Client: Which surface does this minibinder cover on its target, a Streptomyces DsbA family protein?

Target: MSDSSPAPAGAPAPASVPVLDLWCELQCPDCRTALDDVRALRARYGDRLEVRLRHFPLERHKHAFAAAQAAEEAAEQGQAWPYVEAVLGRVEELDRKGEPFLVEVAGELGLDAEEFDTALIDGRHILIVDADQAEGKAIGVTGTPTYVVAGERLDGGKSQDGLRERIEEIVDRLLAGQDV

Starting binder: GLTEEEVDLLIRLAKRILEMLKNLEEDENDEDVGEDKSSYKKRKKKRLKEIFFEIKELYKEWKKQN

A model of the two together, with the target as the first chain:
Amino acid sequence: MSDSSPAPAGAPAPASVPVLDLWCELQCPDCRTALDDVRALRARYGDRLEVRLRHFPLERHKHAFAAAQAAEEAAEQGQAWPYVEAVLGRVEELDRKGEPFLVEVAGELGLDAEEFDTALIDGRHILIVDADQAEGKAIGVTGTPTYVVAGERLDGGKSQDGLRERIEEIVDRLLAGQDV
Amino acid sequence: GLTEEEVDLLIRLAKRILEMLKNLEEDENDEDVGEDKSSYKKRKKKRLKEIFFEIKELYKEWKKQN
Repeated sequence: MSDSSPAPAGAPAPASVPVLDLWCELQCPDCRTALDDVRALRARYGDRLEVRLRHFPLERHKHAFAAAQAAEEAAEQGQAWPYVEAVLGRVEELDRKGEPFLVEVAGELGLDAEEFDTALIDGRHILIVDADQAEGKAIGVTGTPTYVVAGERLDGGKSQDGLRERIEEIVDRLLAGQDV
Repeated sequence: GLTEEEVDLLIRLAKRILEMLKNLEEDENDEDVGEDKSSYKKRKKKRLKEIFFEIKELYKEWKKQN
């Protein structure tokens, strides 16, 4: 009988699970469009693919760095993707209201809004976001969204046609290689 | 004591904090649009300045030993 006991929170995926890194930030409209692909990929592969959010706040977007910190706080509270989807779906409100909007969204999702406020004020996630941004620059990320899987960087900013199909092709080959 | 890698992280944190403080000040002298936004900015400026001061003190102490 295979052991399928629930893993503790934060347990890593098996080393053989392919990882798709999505480099994005929450004031980027093209990243909003990328969420459709993320949803489809997660539905298609389930636990056989890890889709991982990598922070790449663009310098021209005033609130992107704070929004990335908020996404990290949502991840600590177990709701990373619902939070990211909610903020990207309302990017115009983030532009207008600024960082207090990030706390408002957390409250609307039933997250601990006081902890969000504290986390954004005390900067506990600054270094995590800064490290992601630095790594993205080092591997050649210049815009968002950018996908990285199996060492291949795929830019999603100009045309989305065929991008998900290309990602699926790569992932399917990785998974088929594990079965061989 | 702090390692070289930890000092490098503190320097990066300090630089990021200065950028954040500059951005908060560049929200200009126009009328504040809402009480929550103005109060939030003041609390964040105060906390970031406190963190920056703490980083400076840690760096000074590290330099005395290195």

Consultant: A mostly helical patch mixing hydrophobic and charged residues. The binder's first helix covers target Phe65, Ile126, Leu127 and Asp130; its second covers target Glu99, Pro100, Asp117, Ile121 and Asp122. All structures and outcomes here are computed predictions, not measurements.

Client: Does mutating the binder with Leu9Met+Asp27Tyr do anything to binding at all?

Consultant: Yes, it weakens predicted binding. On the first helix, position 27 trades a salt bridge with target Lys62 for packing against Lys62 and His63 and a hydrogen bond to the latter. Position 9 loses its faint touch on target Leu127. The starting design remains the current lead.

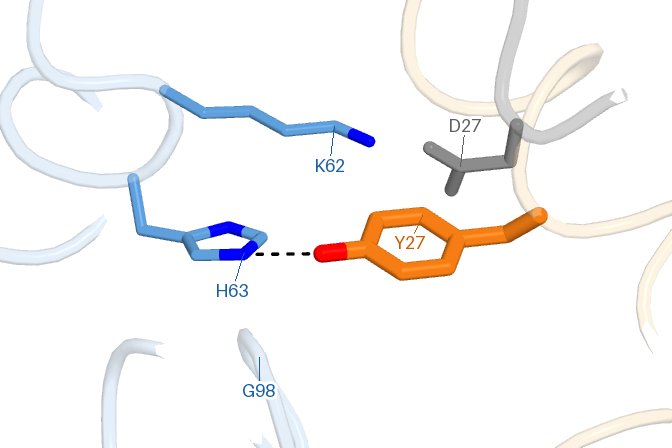
Asp27Tyr, old side chain gray and new orange, with target Lys62, His63 and Gly98 in blue. The close-ups each come from a single predicted structure, whose polar contacts are dashed; only those that persist from model to model count as bonds in the text.

Client: Would Lys37Glu+Tyr40Phe help or hurt the interaction?

Consultant: Help, by prediction, so both enter the current lead. On the second helix, Glu37 rests against target Pro100, where lysine only grazed Arg96, Lys97 and Pro100. Phe40 gives up tyrosine's hydrogen bond to target Glu99 but adds Leu120 to its packing. Less charge repulsion or better hydrophobic burial could be responsible.

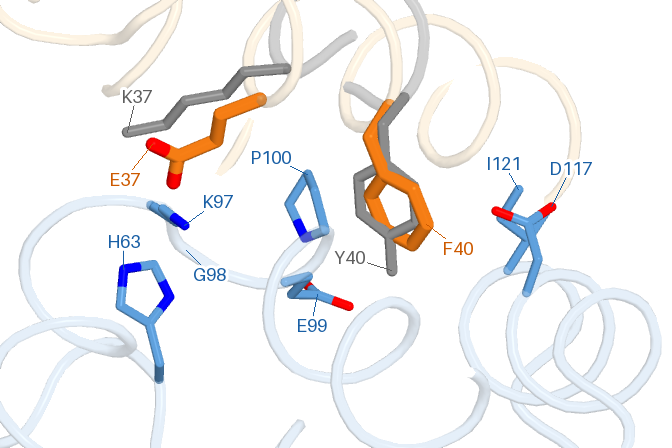
Tyr40Phe and Lys37Glu with target Lys97, Glu99, Pro100 and Ile121.

Client: Does Arg16Trp+Asp36Val make a better or a worse binder?

Consultant: A better one, as modelled, and both carry forward. First-helix Trp16 still covers target Phe65 and Ile126, replacing arginine's Asp130 salt bridge and Gln133 hydrogen bond with packing and a hydrogen bond at Asp130. Second-helix Val36 settles against target Pro100, a nonpolar ring that aspartate hardly reached.

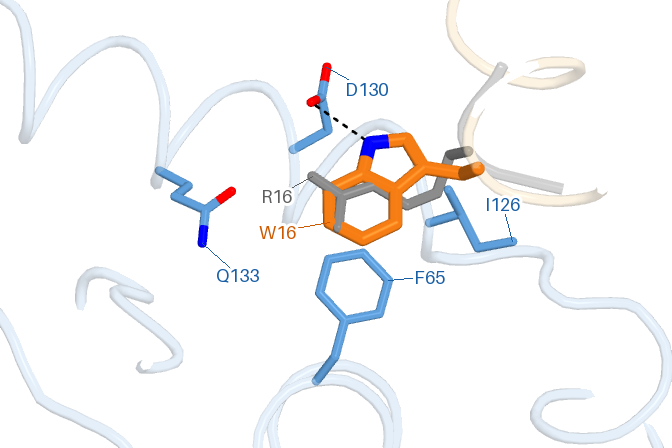
Arg16Trp with target Phe65, Ile126, Asp130 and Gln133.

Client: Does Thr3Ser+Ser38Ala affect binding at all?

Consultant: Not really; it is predicted to be neutral and isn't kept. Neither loop position 3 nor second-helix position 38 makes lasting target contact, before or after.

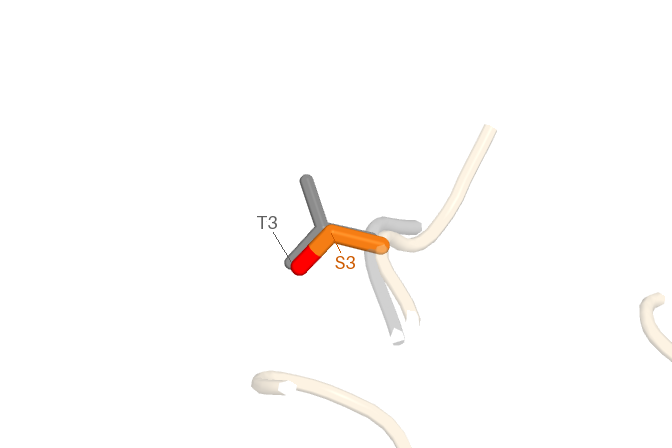
Thr3Ser, with no target residue close enough to draw.

Client: Would Arg12His+Arg43Met help or hurt?

Consultant: Hurt badly, the prediction says. In the current lead, first-helix Arg12 pairs with target Asp130, and second-helix Arg43 with target Asp117. The variant cannot be placed reliably, perhaps because both salt bridges lose their positive partner.

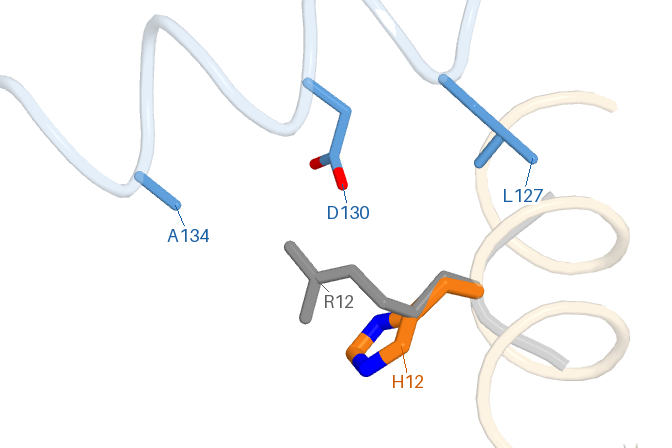
Arg12His overlaid on the earlier pose, with target Leu127, Asp130 and Ala134.

Client: Is the binder better or worse with Glu37Arg+Lys44Tyr?

Consultant: Far worse, by prediction. Second-helix Lys44 normally pairs with target Glu99 and hydrogen-bonds to the Leu120 backbone, while binder Glu37 meets target Pro100. No dependable complex emerges, so blaming tyrosine's bulk or arginine's charge is guesswork.

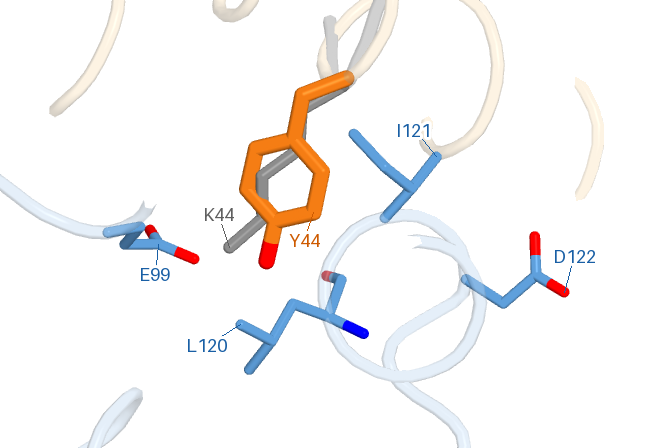
Lys44Tyr overlaid on the earlier pose, with target Glu99, Leu120 and Ile121.

Client: Does Arg43Gly+Arg47Leu do anything to binding?

Consultant: Yes, it greatly weakens predicted binding, leaving the binder's placement uncertain. Between them, these second-helix arginines engage target Asp117, Ile121 and Asp122. Glycine cannot form the salt bridge and may also loosen the helix.

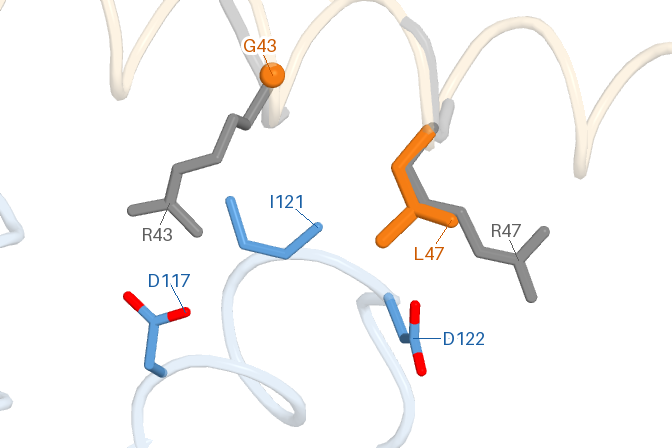
Arg47Leu and Arg43Gly overlaid on the earlier pose, with target Asp117, Ile121 and Asp122.

Client: Would Val36Ala+Leu48Tyr help or hurt?

Consultant: Hurt, as computed. Second-helix Tyr48 reaches target Ile126, where leucine only brushed Ile121. But the smaller Ala36 nearly loses target Pro100, and binder Lys44 loses its hydrogen bond to target Leu120, possibly outweighing that gain.

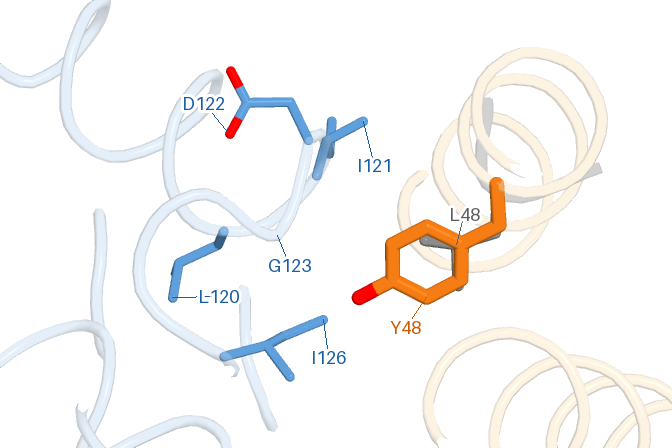
Leu48Tyr with target Leu120, Ile121, Asp122 and Ile126.

Client: Can you assess whether Phe40His+Ile51His makes a better or a worse binder?

Consultant: A much worse one, in the model. His40 hydrogen-bonds to target Glu99 and Asp117 but loses phenylalanine's packing against Glu99 and Pro100. Second-helix His51 swaps packing against target Asp122 for a hydrogen bond to its backbone, and binder Val36 leaves target Pro100. Polar bonds seem poor compensation for packing here.

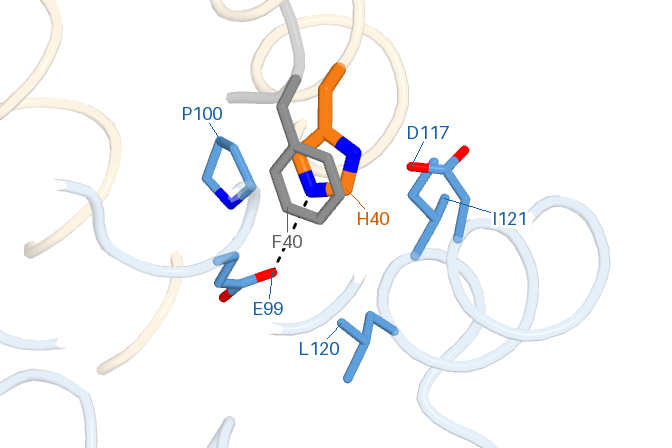
Phe40His with target Glu99, Pro100, Asp117 and Ile121.

Client: Does Arg12His+Phe40Tyr change binding at all?

Consultant: Yes, it is expected to weaken it. His12 only skims target Leu127 and Asp130, without arginine's salt bridge. Tyr40 keeps the ring's packing and regains its hydrogen bond to target Glu99. The missing bridge is a plausible cause, though this round doesn't isolate it.

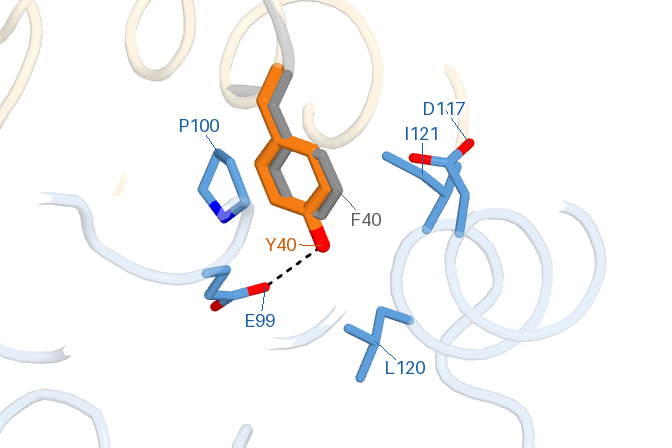
Phe40Tyr with target Glu99, Pro100 and Ile121.

Client: Would Trp16Arg+Lys64Ala help or hurt?

Consultant: Neither, really; predicted binding is comparable, so the current lead stands. Arg16 covers target Phe65 and Ile126 as tryptophan does, and restores the Asp130 salt bridge and Gln133 hydrogen bond. Binder position 64, on the second helix, stays off the interface. This hints that Asp36Val supplies the gain in round three.

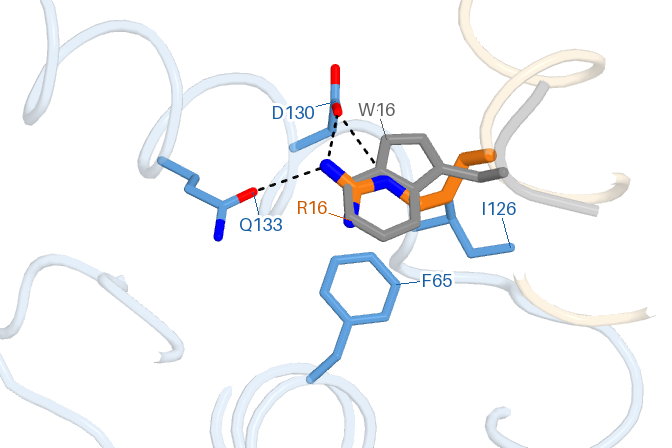
Trp16Arg with target Phe65, Ile126, Asp130 and Gln133.

Client: Does Leu9Arg+Leu13Glu give a better or a worse binder?

Consultant: A far worse one, by prediction. First-helix Leu13 nestles against target Ile126 and Leu127, whereas Glu13 scarcely reaches Leu127; a charge probably suits this hydrophobic spot poorly. Position 9 stays marginal, and binder Met20 loses target Phe65.

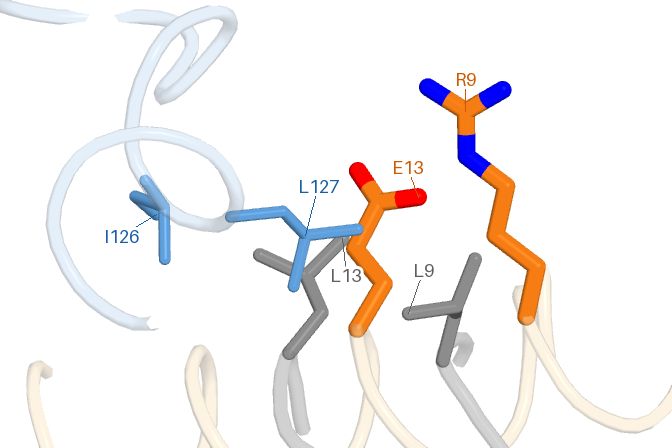
Leu13Glu and Leu9Arg with target Ile126 and Leu127.

Client: Does Glu37Gln+Phe40Leu have any effect on binding?

Consultant: Yes, modelled binding falls sharply. Both original residues lean on target Pro100, with Phe40 also spanning target Glu99 and Ile121. Leucine may not replace that broad ring, but the variant's structure is too uncertain to tell.

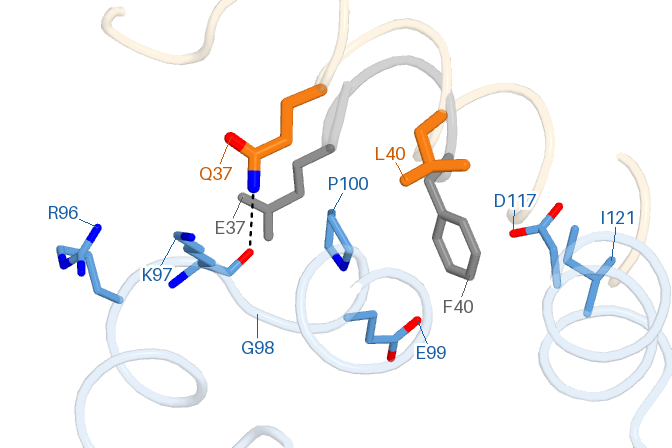
Phe40Leu and Glu37Gln with target Lys97, Glu99, Pro100 and Ile121.

Client: Would Leu13Asn+Lys44Arg help or hurt?

Consultant: Hurt severely, as predicted, with no trustworthy docking. Asparagine removes the hydrophobic side chain facing target Ile126 and Leu127. Arginine keeps the charge facing target Glu99 but may fit differently from lysine. Either could matter.

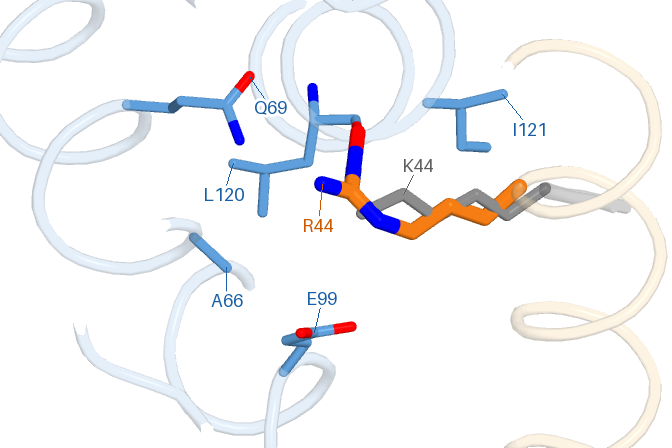
Lys44Arg with target Gln69, Glu99, Leu120 and Ile121.

Client: Is Leu13Phe+Arg43Ala a better or a worse binder?

Consultant: Much worse, as computed, and its contacts cannot be read reliably. Phenylalanine may crowd target Ile126 and Leu127, while alanine cannot replace arginine's salt bridge with target Asp117.

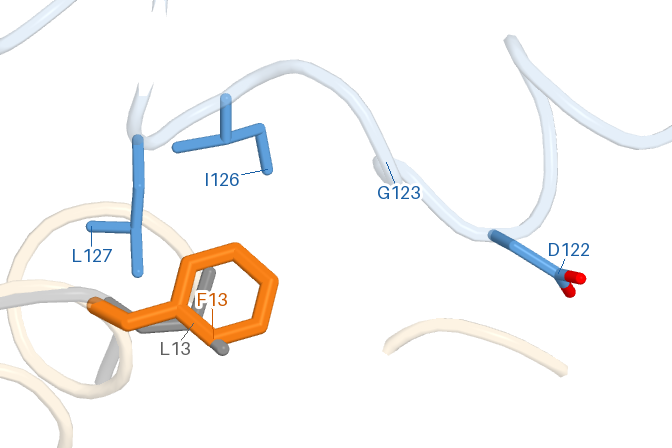
Leu13Phe overlaid on the earlier pose, with target Ile126 and Leu127.

Client: Does Leu13Gln+Glu37Asp do anything to binding?

Consultant: Yes, it weakens predicted binding. Gln13 retains target Leu127 but loses Ile126. Asp37 still meets target Pro100, though binder Val36 no longer does. New packing, by binder Phe40 on target Asp117 and binder Lys44 on target Leu120, apparently doesn't compensate.

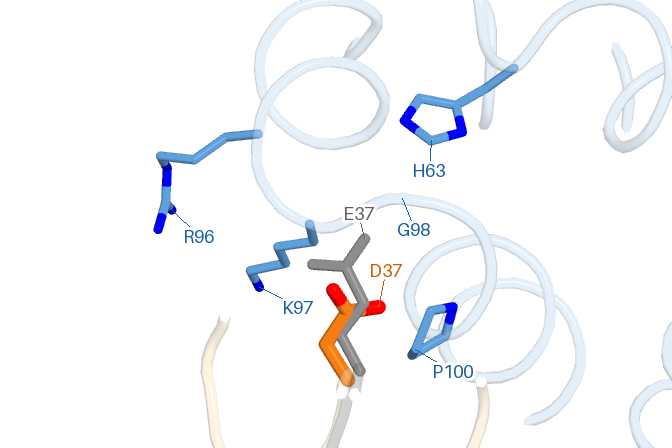
Glu37Asp with target Arg96, Lys97 and Pro100.

Client: Would Leu13Glu+Asp27Leu help or hurt?

Consultant: Hurt, according to the model. Glu13 holds target Leu127 but not Ile126, and Leu27 exchanges the salt bridge with target Lys62 for a glancing touch on His63. The penalty is milder than with Leu9Arg+Leu13Glu, so the accompanying mutation seems to matter.

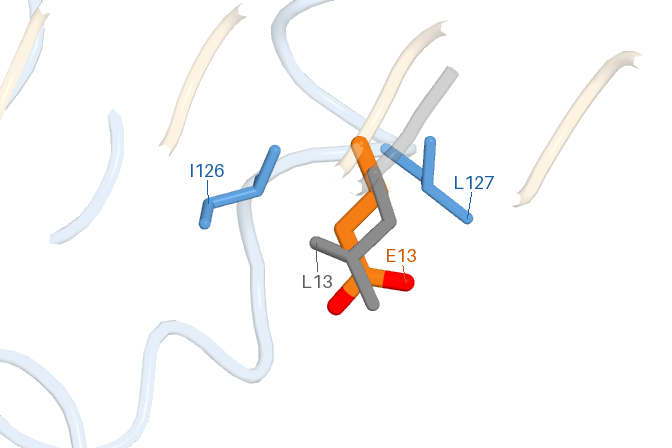
Leu13Glu with target Ile126 and Leu127.

Client: Which design comes out best overall?

Consultant: The one carrying Arg16Trp+Asp36Val+Lys37Glu+Tyr40Phe. It is predicted to bind better than the start, with a confidently modelled interface.

Its sequence: GLTEEEVDLLIRLAKWILEMLKNLEEDENDEDVGEVESSFKKRKKKRLKEIFFEIKELYKEWKKQN

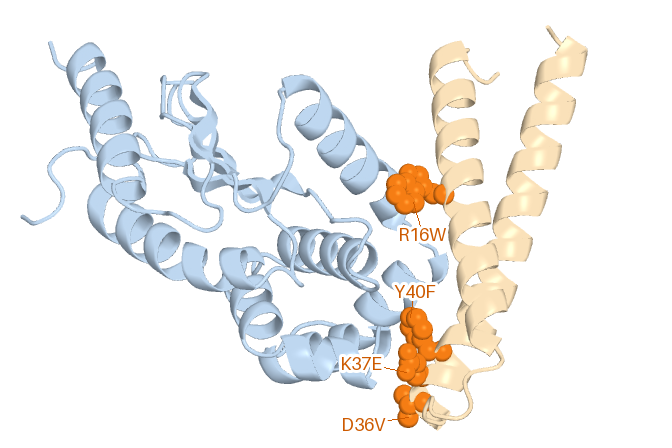
The whole final complex, target pale blue and binder pale orange, with side chains that differ from the start as orange spheres.

Client: So what does this target want from a binder?

Consultant: The predictions favor hydrophobic packing flanked by salt bridges, though paired mutations leave individual credit uncertain. On the binder's first helix, that means Leu13 against target Ile126 and Leu127, with Met20 and either tryptophan or arginine at 16 over target Phe65 and Ile126. On the second, it means Val36 and Glu37 at target Pro100, and Phe40 across target Glu99, Pro100 and Ile121.

They also favor keeping binder Arg12, Asp27, Arg43 and Lys44 opposite target Asp130, Lys62, Asp117 and Glu99, respectively, and binder Arg47 and Ile51 against target Asp122. They argue against polar residues at 13, histidine or leucine at 40, shrinking Val36, and especially replacing Arg43 or Lys44, since every variant that does so loses a reliable binding arrangement.